# Nanobody design against a Hyphomicrobiales mobile element protein

Target, a mobile element protein from Hyphomicrobiales (possibly a single domain of it): MPTSSCYGLSPTNEEERIYLESLIREDFERCHPDDTFDDLKRRASFSKEDKGLLRDWMAVAARRAAADPARTSRLTTAA

Starting nanobody, numbered sequentially along the chain rather than by an antibody scheme: EVQLVESGGGVVQPGGSLRLSCVASRIISNFYLAAWYRQTPGNQRDWLATIYSSGRSKYADSVKGRFTVSRDNAKNTVYLQMNSLRPEDTALYYCRDLYYNYWGQGTLVTVSS

The two are predicted to dock like this:
């Protein structure tokens, strides 16, 4: 059960990834008007620089999720 | 309470330079991910530059080549070096800690003869 996406487990759960991306997508795209978050994700599969940028934005998403009291339980049990 | 404090704004002639500073008084992070924005009356804040954890930077086309963002972890400070200033750069400039989602109060830059 720890790896099932139906139970919202965090490290590899596609549902959690989509949720996290939703927290930062608009900010990324306002900050990069000639780019999209989906294009960043695509480039990260073959660009070391873009993989690093994606990692930074996903860290922001995780922090925002931890600060969201309505959704904290989906990502951490300590919150 | 967390405070970000911008400074370094002022009045400068076209073609001049200014360096803005943003210091975090109570944030534990060393500006892990930080950005600069500016705002003119009646408009939303426009993104200018982001500095990433690696030290790499990204810039809006309107400022690329003229503005440089940098970070000094020892001073818990992010800078915006602004060169070749133009009248359209006149605005209230804000720093933002993207990781904690905090904003400063802004520092005014006026580019005018």

All structures and binding outcomes here were predicted by computation, and none was measured.

## 1. Candidate L98F

Introducing L98F was predicted to raise binding to the target by a large margin. In the binder's CDR3, Leu98 had rested against the target's Trp57. Phe98 kept that contact and also reached the target's Asp27, Cys31 and Val60, so the larger ring probably filled a mostly nonpolar surface that leucine had only partly covered. The gain came despite the loss of the binder's Tyr32 hydrogen bond to target Asp56 and its Leu33 contact with target Val60. L98F was carried forward.

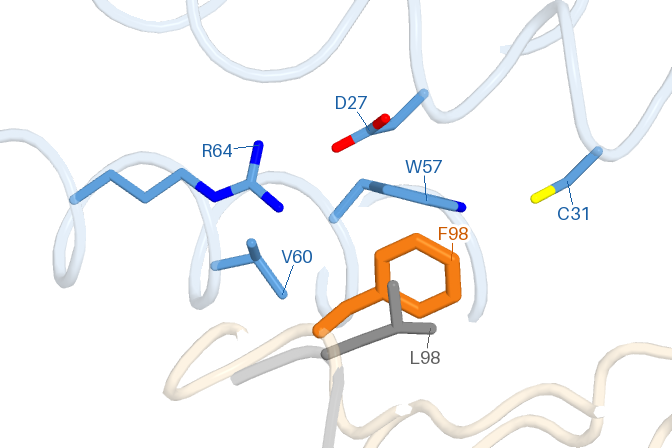
L98F is shown with target Asp27, Cys31, Trp57, Val60 and Arg64, with the old side chain gray, the new one orange and target residues blue. In every panel, a dashed line is a polar contact in that particular model; the text goes by what most predictions agree on, which may be fewer bonds.

## 2. Candidate Y52G

Put simply, Y52G made the binder stick far less tightly in the prediction. Tyr52, in CDR2, had hydrogen-bonded to the target's His32 and Trp57 while lying against its Leu53, Asp56 and Trp57. Glycine, with no side chain, only grazed Asp56. New contacts elsewhere, from binder Leu33 to target Val60 and binder Trp47 to target His32, did not compensate, and binder Lys58 came close to the similarly charged target Arg43. Tyr52 was kept.

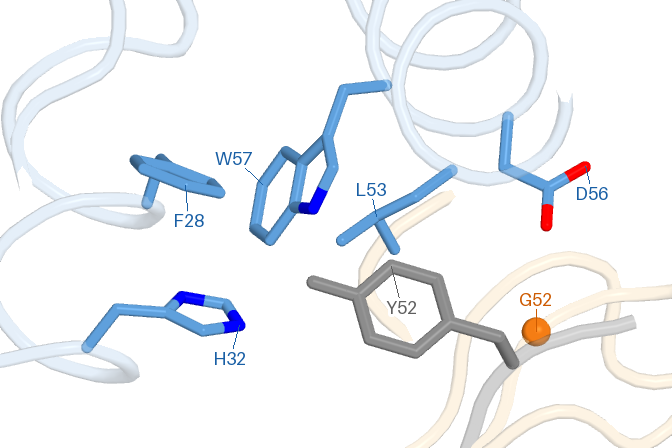
Y52G is shown with target Phe28, His32, Leu53, Asp56 and Trp57.

## 3. Candidate Y52F

Carrying Y52F, the binder was predicted to attach much less firmly, and the candidate was dropped. It could not be placed reliably on the target, so its contacts were unknown. Phenylalanine retains the ring of tyrosine and lacks only the hydroxyl, which suggested that hydrogen bonding to the target's His32 and Trp57 was central to this position.

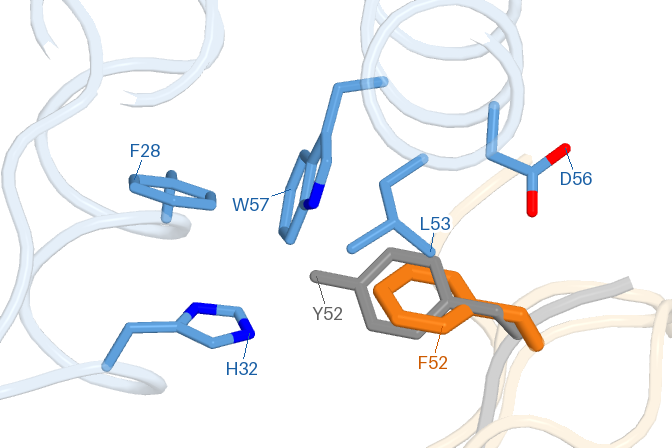
Y52F, laid onto the earlier design's pose, is shown with target Phe28, His32, Leu53, Asp56 and Trp57.

## 4. Candidate Y52T

Y52T was expected to weaken binding greatly and was not kept. Thr52 only brushed the target's Leu53 and Asp56, and the hydrogen bonds to its His32 and Trp57 were gone. Threonine has a hydroxyl too, but probably holds it too near the backbone to reach those partners, and has no ring to cover the surface in between.

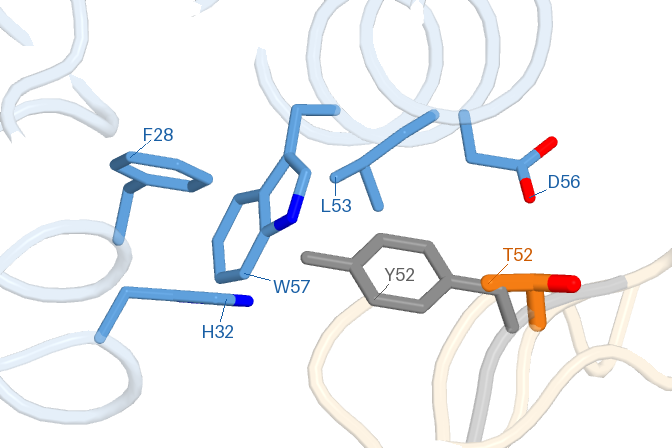
Y52T is shown with target Phe28, His32, Leu53, Asp56 and Trp57.

## 5. Candidate R56Y

With R56Y in place, the best design so far was roughly matched in predicted binding. Arg56 in the binder's CDR2 had leaned against the target's Leu53, and Tyr56 did the same. Trading a positive charge for an aromatic ring made little difference, suggesting that this position was tolerant. Arg56 stayed.

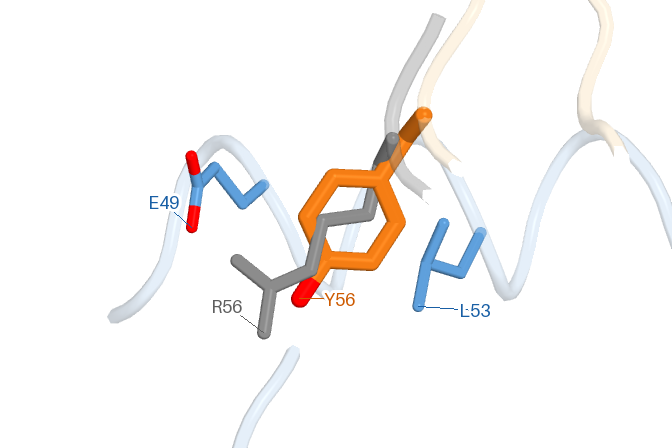
R56Y is shown with target Glu49 and Leu53.

## 6. Candidate Y99D

The modelled interface after Y99D was plausibly less stable. Tyr99, in CDR3, had covered the target's Ala59, Val60 and Arg63. Asp99 still touched Arg63 and formed a salt bridge with it, but gave up Ala59 and Val60, while the binder's neighboring Tyr100 lost its hold on Arg63.

Elsewhere, binder Tyr32 gained a hydrogen bond to target Asp56 and a contact with Arg63, and binder Leu33 reached target Val60. Even so, the charge pair appeared to be worth less than the ring's broad coverage of the helix. Tyr99 was retained.

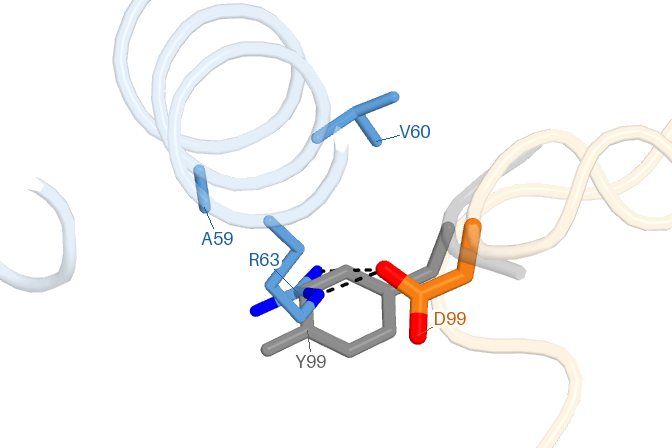
Y99D is shown with target Ala59, Val60 and Arg63.

## 7. Candidate Y32L and Y52F

Introducing Y32L and Y52F together lowered predicted binding sharply, with no dependable binding position, and neither was kept. The binder's Tyr32, in CDR1, had been only in marginal contact with target Asp56, whereas its Tyr52 had hydrogen-bonded to target His32 and Trp57. Y52F alone had already caused a large drop, so this result said little about leucine at position 32.

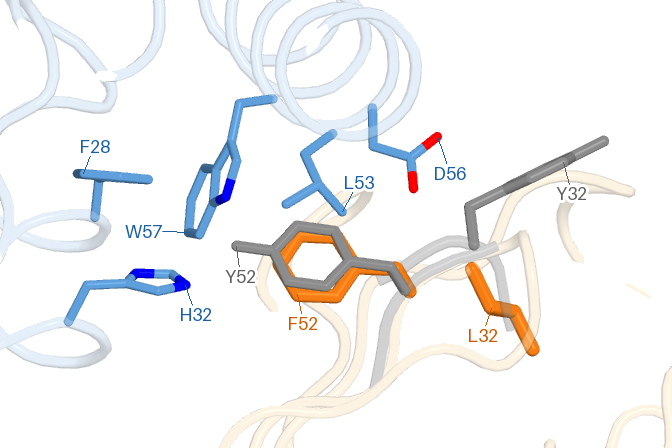
Y52F and Y32L are shown with target Phe28, His32, Leu53, Asp56 and Trp57.

## 8. Candidate K58Y

In short, K58Y was predicted to make the binder stick more tightly. Lys58, in CDR2, had lain against the target's His32. Tyr58 preserved that contact, extended to the target's Leu53 and hydrogen-bonded to its Glu49. Tyrosine likely suited this mixed patch because its ring could cover the histidine and leucine while its hydroxyl met the acid. The best design so far now carried L98F and K58Y.

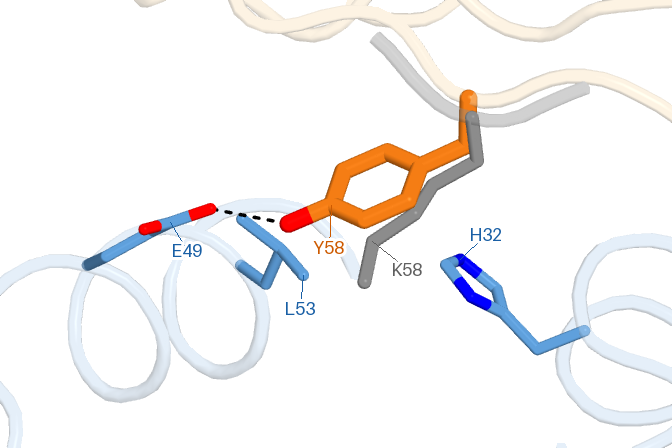
K58Y is shown with target His32, Glu49 and Leu53.

## 9. Candidate Y32I

Carrying Y32I, the binder attached with about equal firmness in the prediction. In the best design so far, the binder's Tyr32 hydrogen-bonded to target Asp56 and rested against Asp56 and Ala59. Ile32 merely skimmed Asp56. Those contacts apparently contributed little, consistent with the hydrogen bond having come and gone in earlier candidates. Tyr32 stayed.

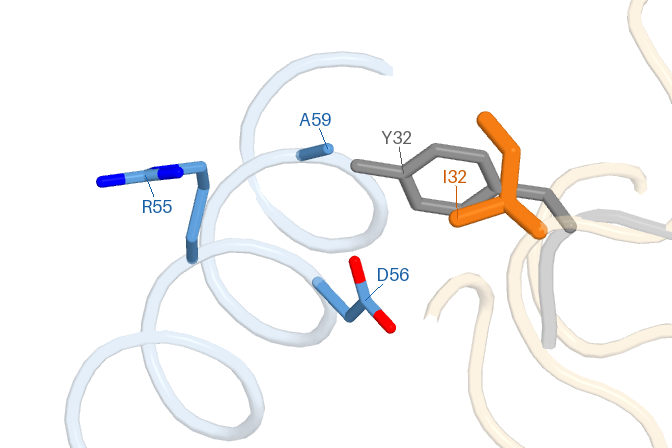
Y32I is shown with target Arg55, Asp56 and Ala59.

## 10. Candidate Y52I

Y52I was expected to weaken binding severely and was discarded. Ile52 contacted only the target's Leu53, losing the hydrogen bonds to its His32 and Trp57 and the packing against Asp56 and Trp57. A branched hydrocarbon could meet the leucine, but seemingly had neither the reach nor the polar tip for the rest of the site.

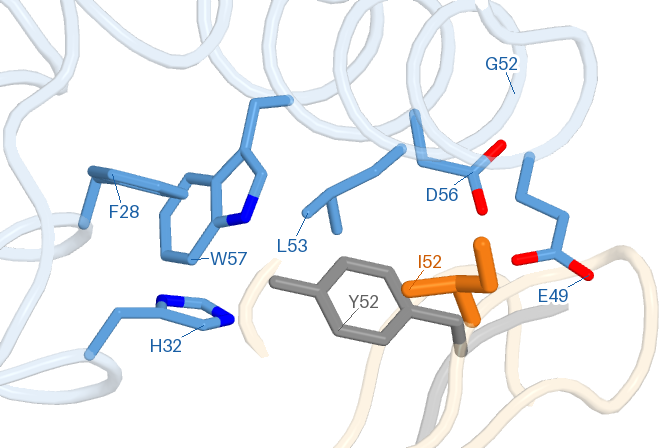
Y52I is shown with target Phe28, His32, Glu49, Gly52, Leu53, Asp56 and Trp57.

## 11. Candidate Y100F

With Y100F, the candidate was predicted to bind about as well as the best design so far. Both Tyr100 and Phe100, in the binder's CDR3, lay against the target's Arg63, as aromatic rings often do with arginine. The hydroxyl seemed dispensable here, in contrast to position 52, where the same substitution had removed a hydrogen-bonding group. Tyr100 was left in place.

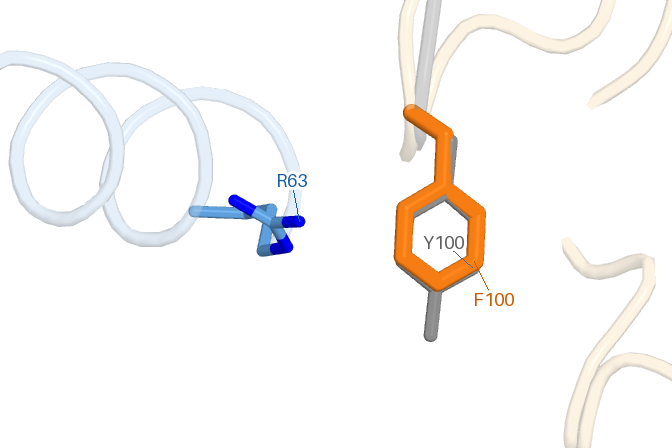
Y100F is shown with target Arg63.

## 12. Candidate Y52Q

After Y52Q, the computed interface was plausibly much less stable. Gln52 touched only the target's Asp56, and its amide did not replace tyrosine's hydrogen bonds. The binder's Tyr58 also lost its contact with target His32 and its hydrogen bond to target Glu49, although binder Leu33 gained a contact with Asp56. Tyr52 may therefore have helped to seat the surrounding part of CDR2, and it was kept.

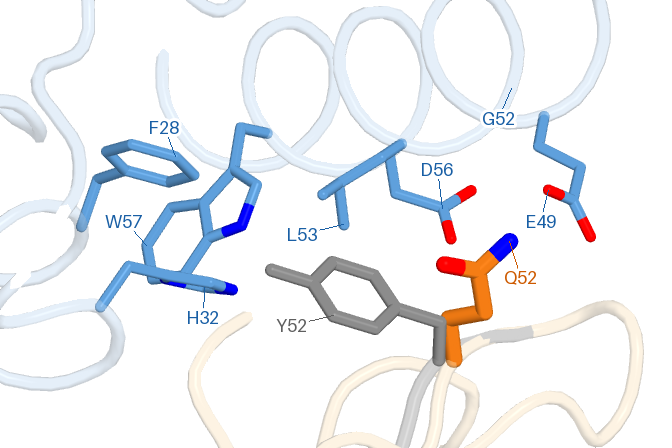
Y52Q is shown with target Phe28, His32, Glu49, Gly52, Leu53, Asp56 and Trp57.

## 13. Candidate Y52L

Introducing Y52L was predicted to lower binding greatly, and it was not adopted. No trustworthy arrangement of the complex emerged. Leucine's side chain cannot hydrogen-bond to the target's His32 or Trp57, so nonpolar bulk alone again appeared insufficient.

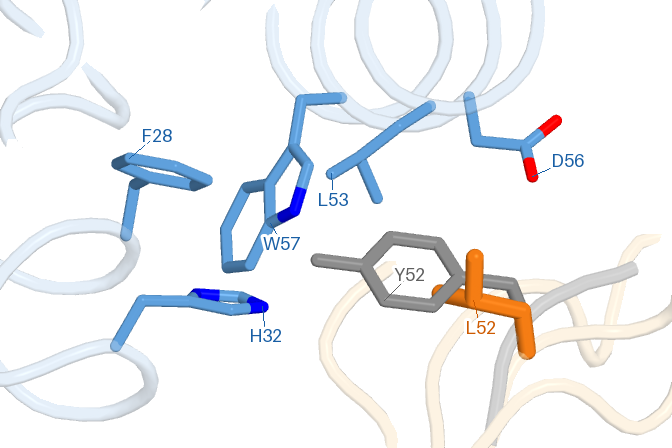
Y52L is shown with target Phe28, His32, Leu53, Asp56 and Trp57.

## 14. Candidate L33Y

Put simply, L33Y was predicted to make the binder stick far less tightly. Leu33, in CDR1, had sat against the target's Trp57, a residue also contacted by the binder's Tyr52 and Phe98. A tyrosine may have been too large for that shared space, but the candidate's placement was too uncertain to confirm crowding. The substitution was dropped.

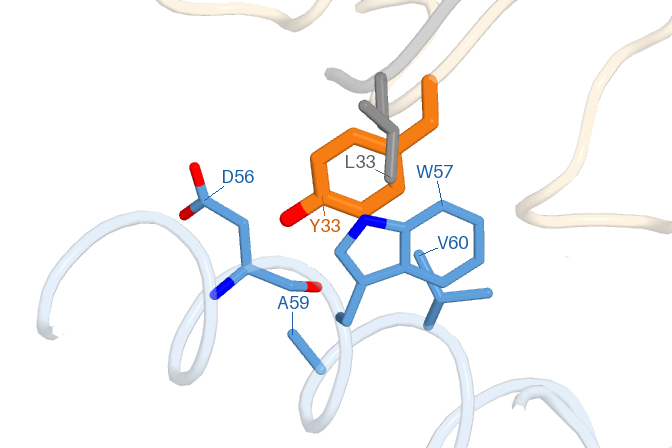
L33Y is shown with target Asp56, Trp57, Ala59 and Val60.

## 15. Candidate F98D

Carrying F98D, the binder was expected to attach far less firmly and could not be positioned with confidence. Phe98 had covered the target's Asp27, Cys31, Trp57 and Val60, with a backbone hydrogen bond to its Arg64. Aspartate would remove that coverage and put a negative charge on a largely nonpolar surface near Asp27, and either could explain the drop. Phe98 was retained.

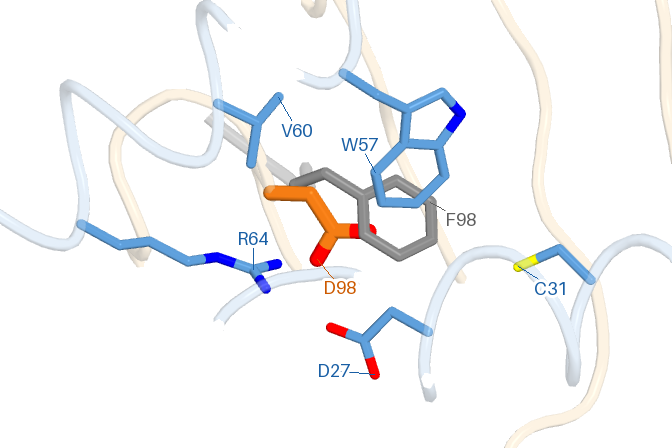
F98D is shown with target Asp27, Cys31, Trp57, Val60 and Arg64.

## 16. Candidate L33I and R56S

L33I and R56S together were expected to improve binding. Where the binder's Leu33 had touched only target Trp57, Ile33 contacted Asp56, Trp57 and Val60. The binder's Arg56 had by now formed a salt bridge with target Glu49, which Ser56 gave up, only just reaching Glu49 and Leu53. Binder Thr50 also gained a contact with target Cys31.

Isoleucine's branching may have fitted the helix better without added bulk, while the lost salt bridge was evidently affordable. Neither substitution was tested alone, so neither could be given the credit. Both were carried forward.

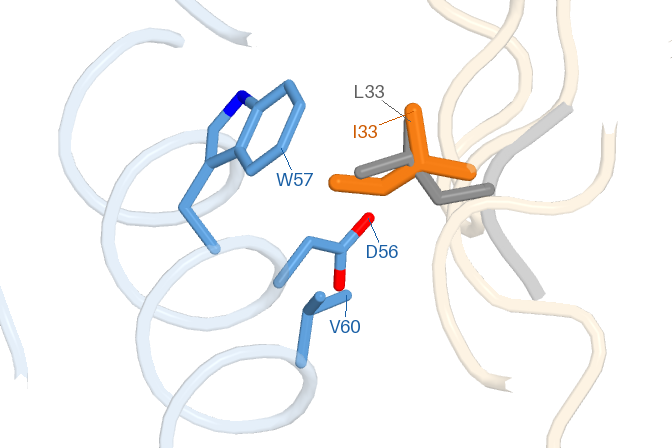
L33I is shown with target Asp56, Trp57 and Val60.

## 17. Candidate Y52L

When Y52L was made in this updated background, the best design so far remained by far the better predicted binder. As before, the candidate had no reliable placement. The substitutions at positions 33 and 56 had apparently not eased the dependence on Tyr52 and its hydrogen bonds to target His32 and Trp57, so tyrosine stayed.

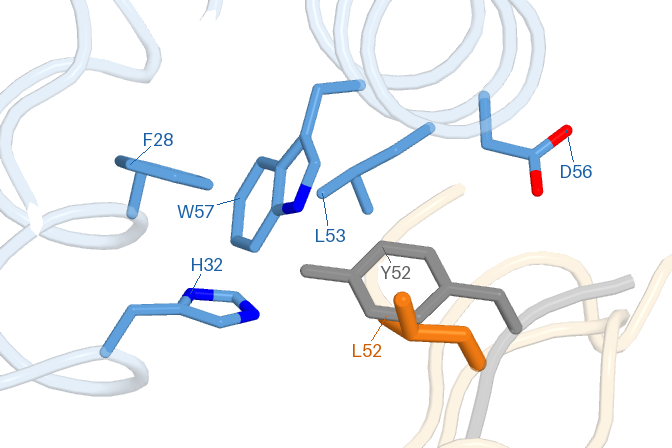
Y52L is shown with target Phe28, His32, Leu53, Asp56 and Trp57.

## Final design and what the target favors

The best design overall came from candidate 16 and carried L33I, R56S, K58Y and L98F. It was predicted to bind far better than the starting nanobody, with a confidently modelled interface.

Final sequence: EVQLVESGGGVVQPGGSLRLSCVASRIISNFYIAAWYRQTPGNQRDWLATIYSSGSSYYADSVKGRFTVSRDNAKNTVYLQMNSLRPEDTALYYCRDFYYNYWGQGTLVTVSS

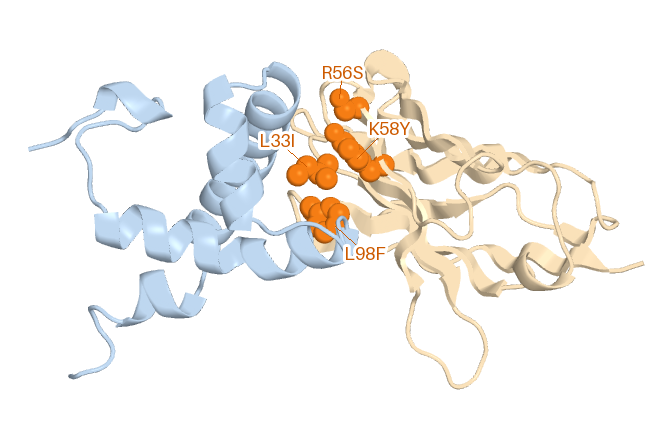
The whole final complex is shown with the target pale blue, the binder pale orange and the side chains that differ from the start as orange spheres.

The predictions favored close coverage of the target's mostly helical surface around Trp57, led by binder positions 52 and 98. Position 52 needed tyrosine, apparently for both its ring and its hydrogen bonding to target His32 and Trp57, and every replacement tried was far worse. Position 98 favored phenylalanine, spanning target Asp27, Cys31, Trp57 and Val60.

Around these, the predictions favored tyrosine at binder position 58, against target His32, Glu49 and Leu53, and at 99, across target Ala59, Val60 and Arg63. Position 33 suited a medium-sized aliphatic side chain. Positions 32 and 56 were more forgiving, and either aromatic tried at 100 served. The binder's Ser53 hydrogen-bonded to target Asp56, its Arg96 paired with target Asp27, and its Trp47 lay against target Cys31 and Pro33, but their importance went untested.

The changes to avoid, by these predictions, were replacing Tyr52, putting a bulky tyrosine at 33, and exchanging the rings at 98 or 99 for aspartate, even where that created a salt bridge.